# Mutating a nanobody against a NifU family Fe-S cluster assembly protein

The target is a SUF system NifU family Fe-S cluster assembly protein from an unclassified Massilia.

Target sequence: MTNAQILYQDEILKYGRQPNNRGVLADANLQLQGDSPICGDHLRLYLRVDAGRVQAVSFSSSACCALCMASASMMTDAIKGLSIAGARALREQFPAMVAGDVDAGERLQTPQLAGLRVFERIRDVPSRTECVSLSWNTLGTLLSTAHIARSNIAELAE

Starting nanobody: QVQLVESGGGSVQAGGSLRLSCAASGNISSINYMGWFRQGPGKEREGVASISRSSGGTYYTDSVKGRFTISQDNAKNTIYLQMNSLKPEDTAMYFCAGIIITRDSSGNVSIDNYWGRGTQVTVSS

Predicted complex (target, then binder):
Amino acid sequence: MTNAQILYQDEILKYGRQPNNRGVLADANLQLQGDSPICGDHLRLYLRVDAGRVQAVSFSSSACCALCMASASMMTDAIKGLSIAGARALREQFPAMVAGDVDAGERLQTPQLAGLRVFERIRDVPSRTECVSLSWNTLGTLLSTAHIARSNIAELAE
Amino acid sequence: QVQLVESGGGSVQAGGSLRLSCAASGNISSINYMGWFRQGPGKEREGVASISRSSGGTYYTDSVKGRFTISQDNAKNTIYLQMNSLKPEDTAMYFCAGIIITRDSSGNVSIDNYWGRGTQVTVSS
């Protein structure tokens, strides 16, 4: 059972309607627009990274479905306070879980991370994978861009 | 309004070489950096190399350092990625990126990327 049971779990509905961490982060030192051409969702991710840690995080959205909103809410809750390395590791674990890697899902054991397992069965609804993945892909691209532009960003940050 | 057109992808055997090109056109004056990203099957798009349009400073991710070389021809608004000693794990869609990095008076940094369509690189064992 059933696409509806997968898509309309209580936590997905809750965070889809009232997501945590929605808004513009005025003191963000990294931000990136994320767009999904498949579902038409759009969001912008904001990070405040200090001393290698995600000190604050938010997202804003002009067009984001309930799955995208819930995923962004839970992703931002999960990475707040993590080291950059921790955020990257989680960014790798979540898509692996969605792709069917049972071990990746089982590694999400803290209460804050265990909530992400509500998305584990989205692999059975592949048409909605893009909605769930948008915030995570945006995070991955943002961290990767910051990484490869590190010497150039350091020039700007001084 | 920015167009990025990649070329040079293809199939090679492990140990081989390819050279990718990316020509930028349109309203490119705001692009501070250009770079190459790649996305393998089932993976996120990861940064590979970047070059500053003004200073020529370069950066490489660790997995390609010593094997890949990014360069630019600013008269043609084109960047290149020379890829040597290719490995099967280098197989990916390679995307050119125009990277805009801006800083406000408070020190906040905003990153925006323009993307090309990508060019496939396949490295067989």

The site includes a target strand around Gln31 and the helical stretch from Gly140 to Glu155, with its tail. Mutations are always in the binder, whose variable loops are CDR1, CDR2 and CDR3. Numbering is sequential along each chain and follows no antibody scheme. All structures and mutation effects here are computed rather than measured.

Each design modifies the incumbent, the best sequence so far. Initially that is the starting nanobody, which has no reliable placement on the target.

## 1. Ile99Thr + Arg103Trp

Q: Does Ile99Thr + Arg103Trp disrupt association with the target?

A: Yes, predicted association suffers. CDR3 gains a hydroxyl and trades a positive charge for an aromatic ring. Neither version docks reliably, so contacts cannot explain the decline.

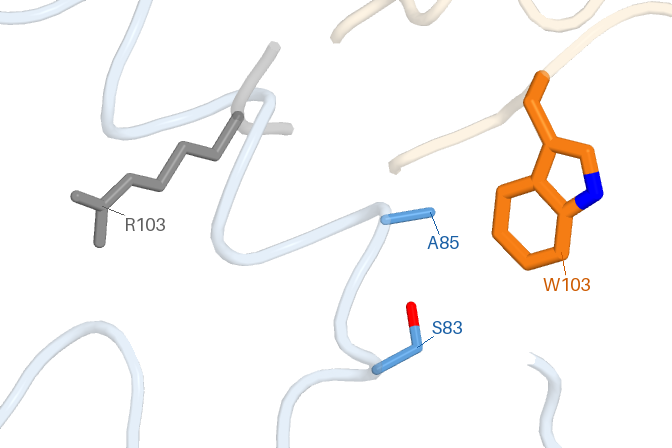
Arg103Trp near target Ser83 and Ala85, with the old binder overlaid on the new pose (old side chain gray, new orange, target residues blue). In every panel, a dashed line is a polar contact in that particular model; only those that persist from model to model count as bonds in the text.

## 2. Gly57Phe

Q: How is Gly57Phe expected to bind relative to the incumbent?

A: Binding is likely impaired. A bulky ring may crowd CDR2 or restrict its backbone, though the placement is too uncertain to tell.

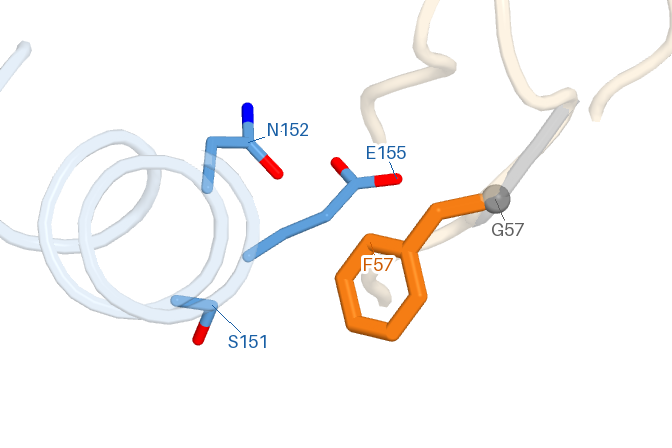
Gly57Phe near target Ser151, Asn152 and Glu155, with the old binder overlaid on the new pose.

## 3. Arg103Trp

Q: Is binding better after Arg103Trp alone, or not?

A: No, it is predicted to be worse. Tryptophan is thus unfavorable even without Ile99Thr, although there are no trustworthy contacts to show why.

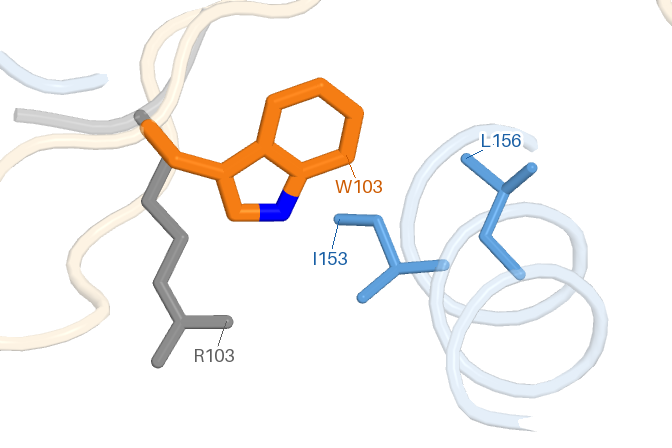
Arg103Trp near target Ile153 and Leu156, with the old binder overlaid on the new pose.

## 4. Arg103Pro

Q: Is binding gained or reduced with Arg103Pro?

A: Predicted binding is reduced. Proline removes the charge and constrains the CDR3 backbone. Either could matter, but the pose remains unresolved.

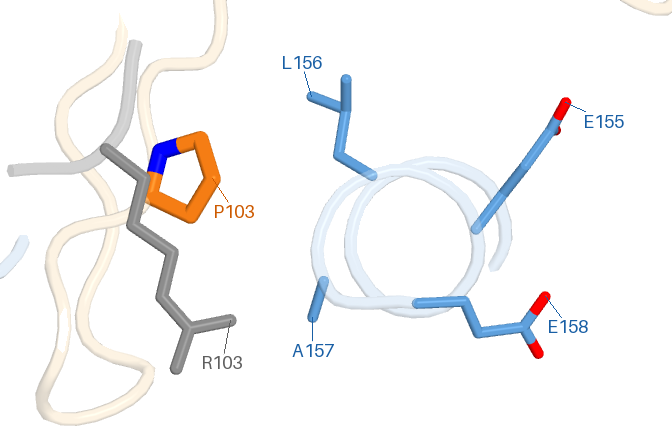
Arg103Pro with target residues Glu155 to Glu158.

## 5. Arg103Gly

Q: Is the Arg103Gly variant a stronger binder than the incumbent?

A: No, it is modelled as weaker, again without a settled pose. Bulky, rigid and flexible replacements all lose, suggesting that arginine itself contributes something.

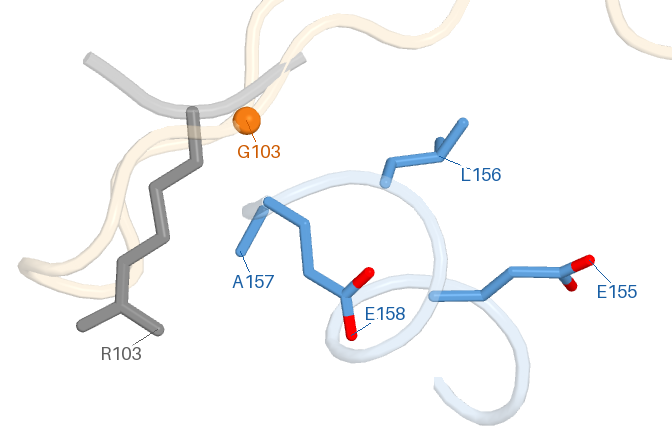
Arg103Gly with target residues Glu155 to Glu158.

## 6. Arg103His + Asp112Met

Q: Does Arg103His + Asp112Met disrupt association?

A: Yes, computed association weakens, and the starting sequence remains the incumbent. Two charged CDR3 residues change together, and with no dependable placement their effects cannot be untangled.

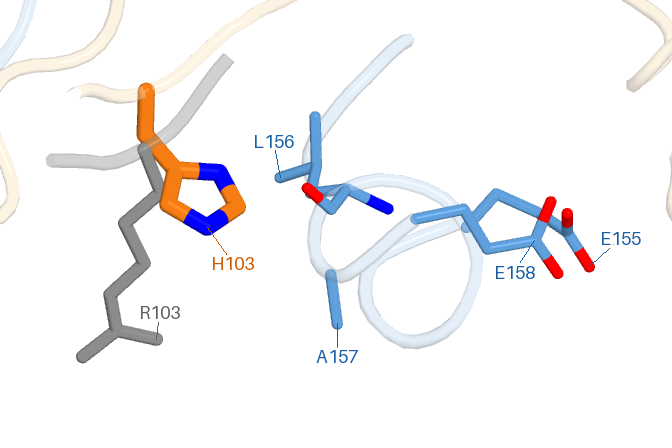
Arg103His with target residues Glu155 to Glu158.

## 7. Tyr33Met

Q: What is the expected binding outcome of Tyr33Met?

A: Binding is likely improved, and this design becomes the incumbent. The nanobody now has a credible pose, with Met33 in CDR1 resting against target Ala149 and Asn152. Flexible methionine may fit this helical surface better than a broad ring.

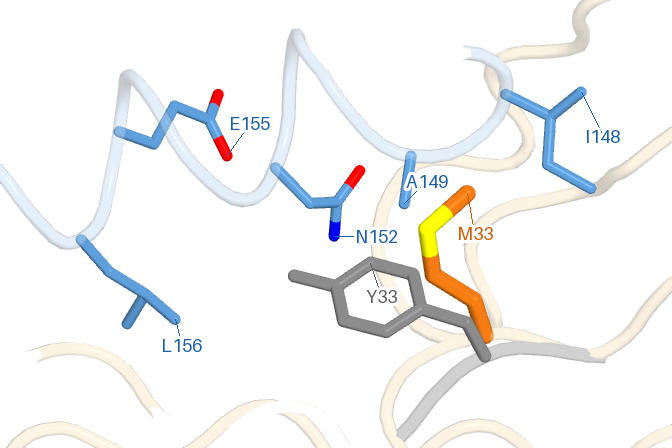
Tyr33Met with target Ile148, Ala149, Asn152, Glu155 and Leu156.

## 8. Ser110Ala + Asn113Arg

Q: Is binding better after Ser110Ala + Asn113Arg, or not?

A: No, it is predicted to be far worse. In the incumbent's CDR3, Ser110 hydrogen-bonds to target Gln31, while Asn113 contacts target Leu32 and hydrogen-bonds to target Thr145. The variant loses its reliable pose. The missing hydroxyl, the long charged arginine or both could be responsible.

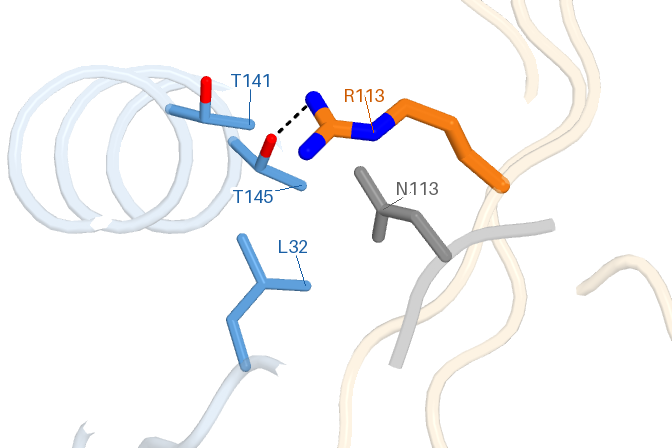
Asn113Arg with target Leu32, Thr141 and Thr145.

## 9. Arg103Phe

Q: Is binding gained or reduced with Arg103Phe?

A: Predicted binding is sharply reduced. Binder Arg103 lies against target Leu156 and Ala157 and hydrogen-bonds to their backbone. A phenylalanine side chain cannot donate such bonds, which may explain why the placement becomes uncertain.

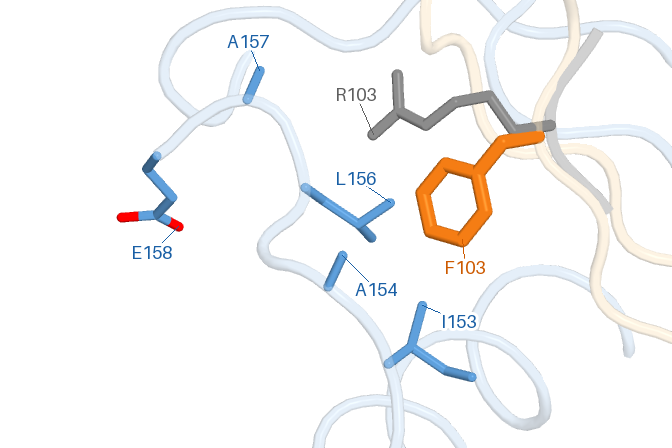
Arg103Phe with target Ile153, Leu156, Ala157 and their neighbors.

## 10. Ile111Met

Q: Is the Ile111Met variant a stronger binder than the incumbent?

A: Yes, it is predicted to be stronger, and the mutation is kept. In CDR3, Ile111 contacts target Leu30, Thr145, Ala146 and Ile153, whereas methionine contacts target Leu142, Thr145 and Ala146. The backbones of binder Met111 and Val109 now pair with that of target Gln31.

Binder Asn108 also hydrogen-bonds to that glutamine, leaving target Ala26 and Asp27, while binder Arg103 loses its bond to target Leu156. An unbranched side chain may let CDR3 settle along the target strand.

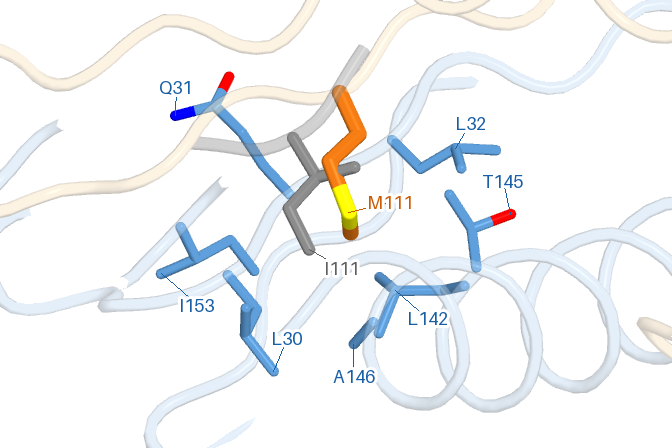
Ile111Met with target Leu30 to Leu32, Leu142, Thr145, Ala146 and Ile153.

## 11. Asn32His + Asn113Thr

Q: Does Asn32His + Asn113Thr disrupt association?

A: Yes, modelled association is severely disrupted. Position 32 in CDR1 loses its backbone hydrogen bond to target Asn152, and position 113 in CDR3 loses its bond to target Thr145. Both replacements only graze the target, and binder Val109 no longer pairs with target Gln31. Neither mutation can be blamed alone.

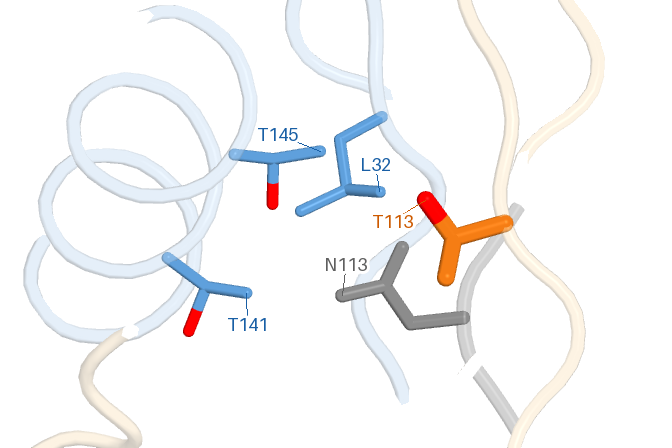
Asn113Thr with target Leu32, Thr141 and Thr145.

## 12. Ser110Ile

Q: How is Ser110Ile expected to compare with the incumbent?

A: Binding is likely impaired. Both side chains touch target Gln31, but with isoleucine, binder Asn108 and Val109 lose their hydrogen bonds to it. A larger, nonpolar residue may unsettle the strand pairing, and renewed bonds from binder Arg103 to the target's tail apparently do not compensate.

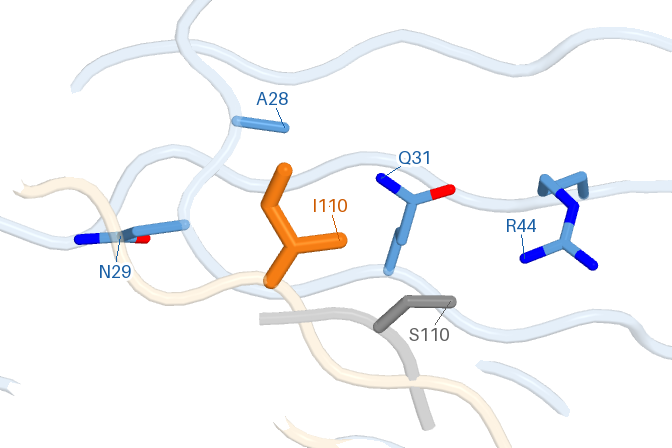
Ser110Ile with target Ala28, Asn29, Gln31 and Arg44.

## 13. Asn108Met

Q: Is binding better after Asn108Met, or not?

A: Yes, predicted binding is better, and the mutation carries forward. This CDR3 position trades its hydrogen bond to target Gln31 for packing across target Ala28, Asn29, Gln31 and Tyr46. Binder Ser110 picks up a bond to that glutamine, while binder Gly47 loses one to target Ser144. Methionine's broader coverage plausibly outweighs the losses.

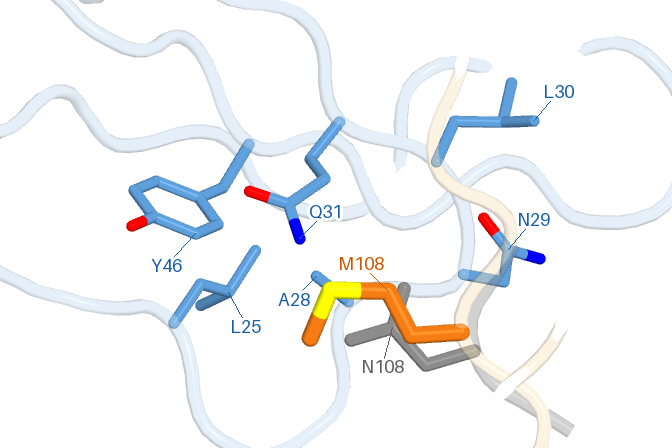
Asn108Met with target Leu25, Ala28 to Gln31 and Tyr46.

## 14. Ser55Gly

Q: Is binding gained or reduced with Ser55Gly?

A: Neither; the prediction is about the same, so the incumbent stays. Ser55 in CDR2 hydrogen-bonds to target Glu155, whereas glycine makes no lasting contact. Binder Tyr59 also loses its bond to target Arg150. These bonds seem dispensable, perhaps because water can replace them.

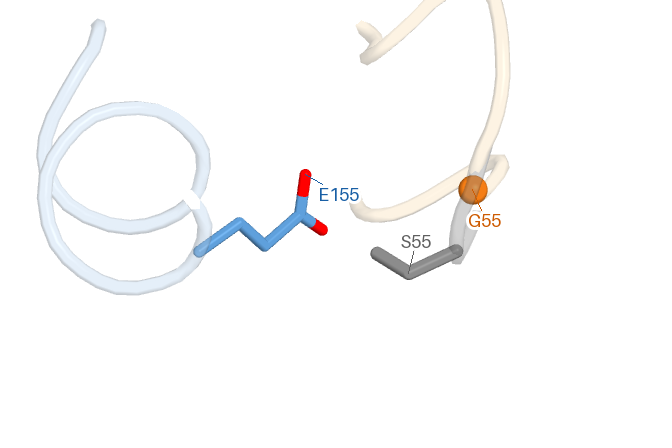
Ser55Gly with target Glu155.

## 15. Tyr59Gly + Asp112Tyr

Q: Is the Tyr59Gly + Asp112Tyr variant a stronger binder than the incumbent?

A: Yes, it is computed to be stronger, and both mutations are kept. In CDR2, Tyr59 contacts target His147, Ile148 and Arg150, hydrogen-bonding to the histidine and arginine, whereas glycine merely brushes the isoleucine. In CDR3, Asp112 has no stable partner, but tyrosine lies against target Gln33 and hydrogen-bonds to target Asp35.

Replacing a negative charge with a hydrogen-bond donor near that aspartate is a plausible benefit. However, other contacts also shift, and neither mutation is tested alone.

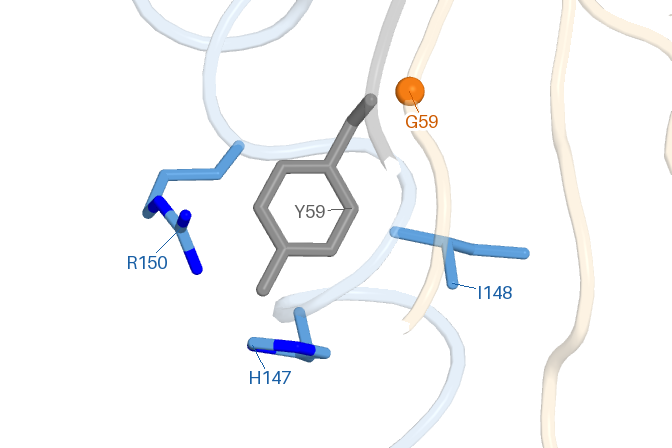
Tyr59Gly with target His147, Ile148 and Arg150.

## 16. Ser110Thr

Q: Does Ser110Thr disrupt association?

A: No, predicted association is essentially unaffected, and serine stays. Both residues touch and hydrogen-bond to target Gln31. Threonine is branched like isoleucine, so its hydroxyl or smaller size may be why it is tolerated.

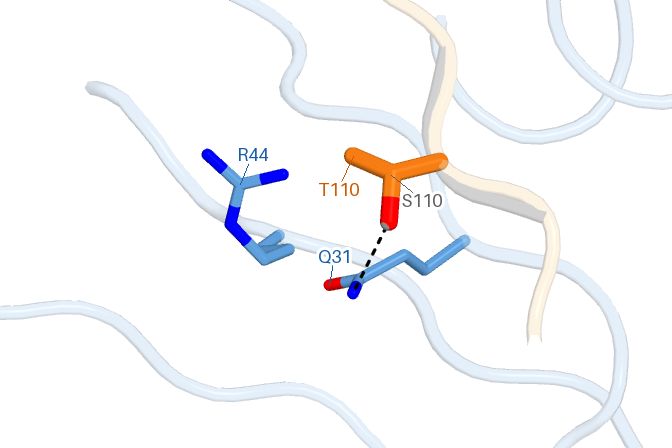
Ser110Thr with target Gln31 and Arg44.

## 17. Asp104Thr

Q: What is the expected binding outcome of Asp104Thr?

A: Binding is likely comparable, and the mutation is not kept. Asp104 in CDR3 only skims target Glu158, and threonine has no consistent contact, so little seems to be at stake. Extra packing by binder Met108 on target Leu30 and Tyr46 brings no clear benefit.

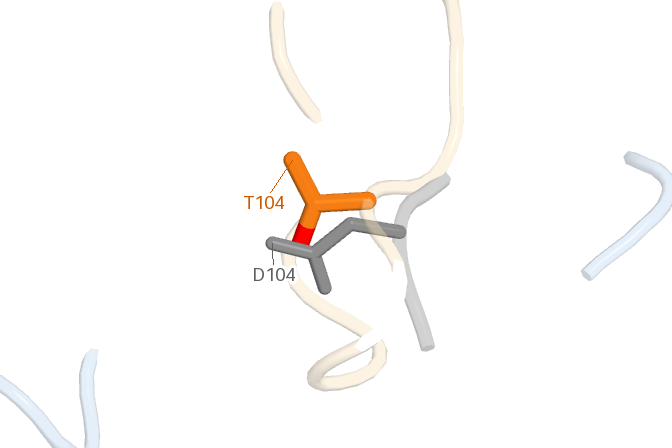
Asp104Thr, with no target residue near enough to draw.

## 18. Ser52Ala

Q: Is binding better after Ser52Ala, or not?

A: It is predicted to be about unchanged, and the incumbent stands. Either residue at this CDR2 position scarcely reaches target Asn152, suggesting that the hydroxyl adds little.

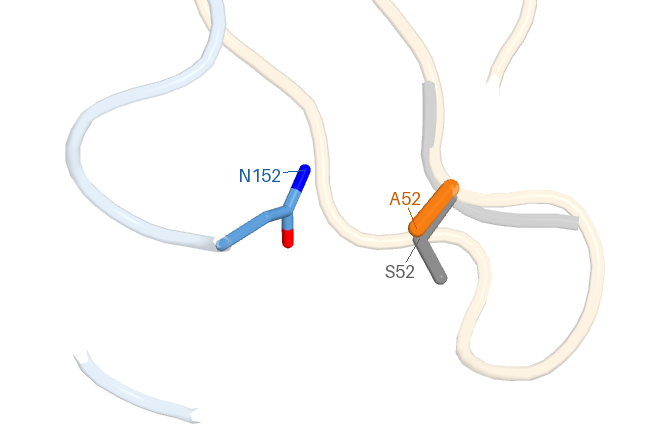
Ser52Ala with target Asn152.

## What the predictions favor

The best design carries Tyr33Met + Tyr59Gly + Asn108Met + Ile111Met + Asp112Tyr. Its predicted binding is far better than the starting nanobody's, and its interface is modelled with confidence.

Final sequence: QVQLVESGGGSVQAGGSLRLSCAASGNISSINMMGWFRQGPGKEREGVASISRSSGGTGYTDSVKGRFTISQDNAKNTIYLQMNSLKPEDTAMYFCAGIIITRDSSGMVSMYNYWGRGTQVTVSS

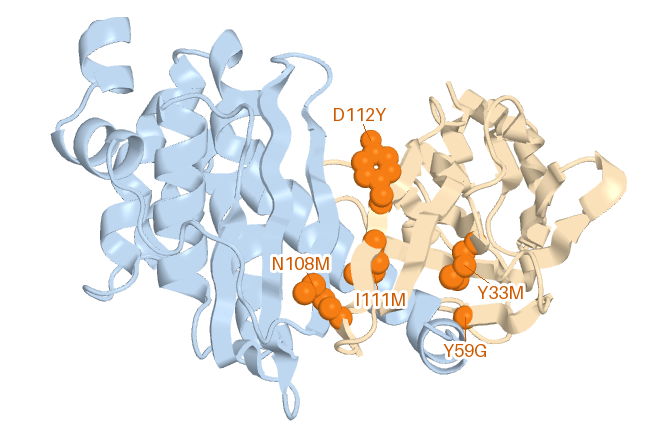
The final complex, with the target pale blue, the binder pale orange and side chains that differ from the start as orange spheres.

The predictions favor a CDR3 that runs along the target strand, pairing the backbone of binder Val109 with target Asn29 and Gln31, and that of binder Met111 with target Gln31. Flexible methionine suits binder position 108 over the strand, 111 between strand and helix, and 33 against the helix. Binder Phe37, Ile99, Ile101 and Trp115 add nonpolar packing on the helical stretch, and binder Glu44 forms a salt bridge with target Arg91, though none of these is tested individually.

Among the binder's polar positions, the predictions favor arginine at 103 to reach the target backbone, and a small hydroxyl side chain at 110 for target Gln31. Asparagine at 113, and tyrosine at 112 together with glycine at 59, are supported only by paired mutations. Binder positions 52, 55 and 104 tolerate the changes tried.

The binder changes to avoid, by these predictions, are replacing Arg103, placing phenylalanine at 57 or isoleucine at 110, and combinations that sacrifice hydrogen bonds to target Gln31 and Thr145.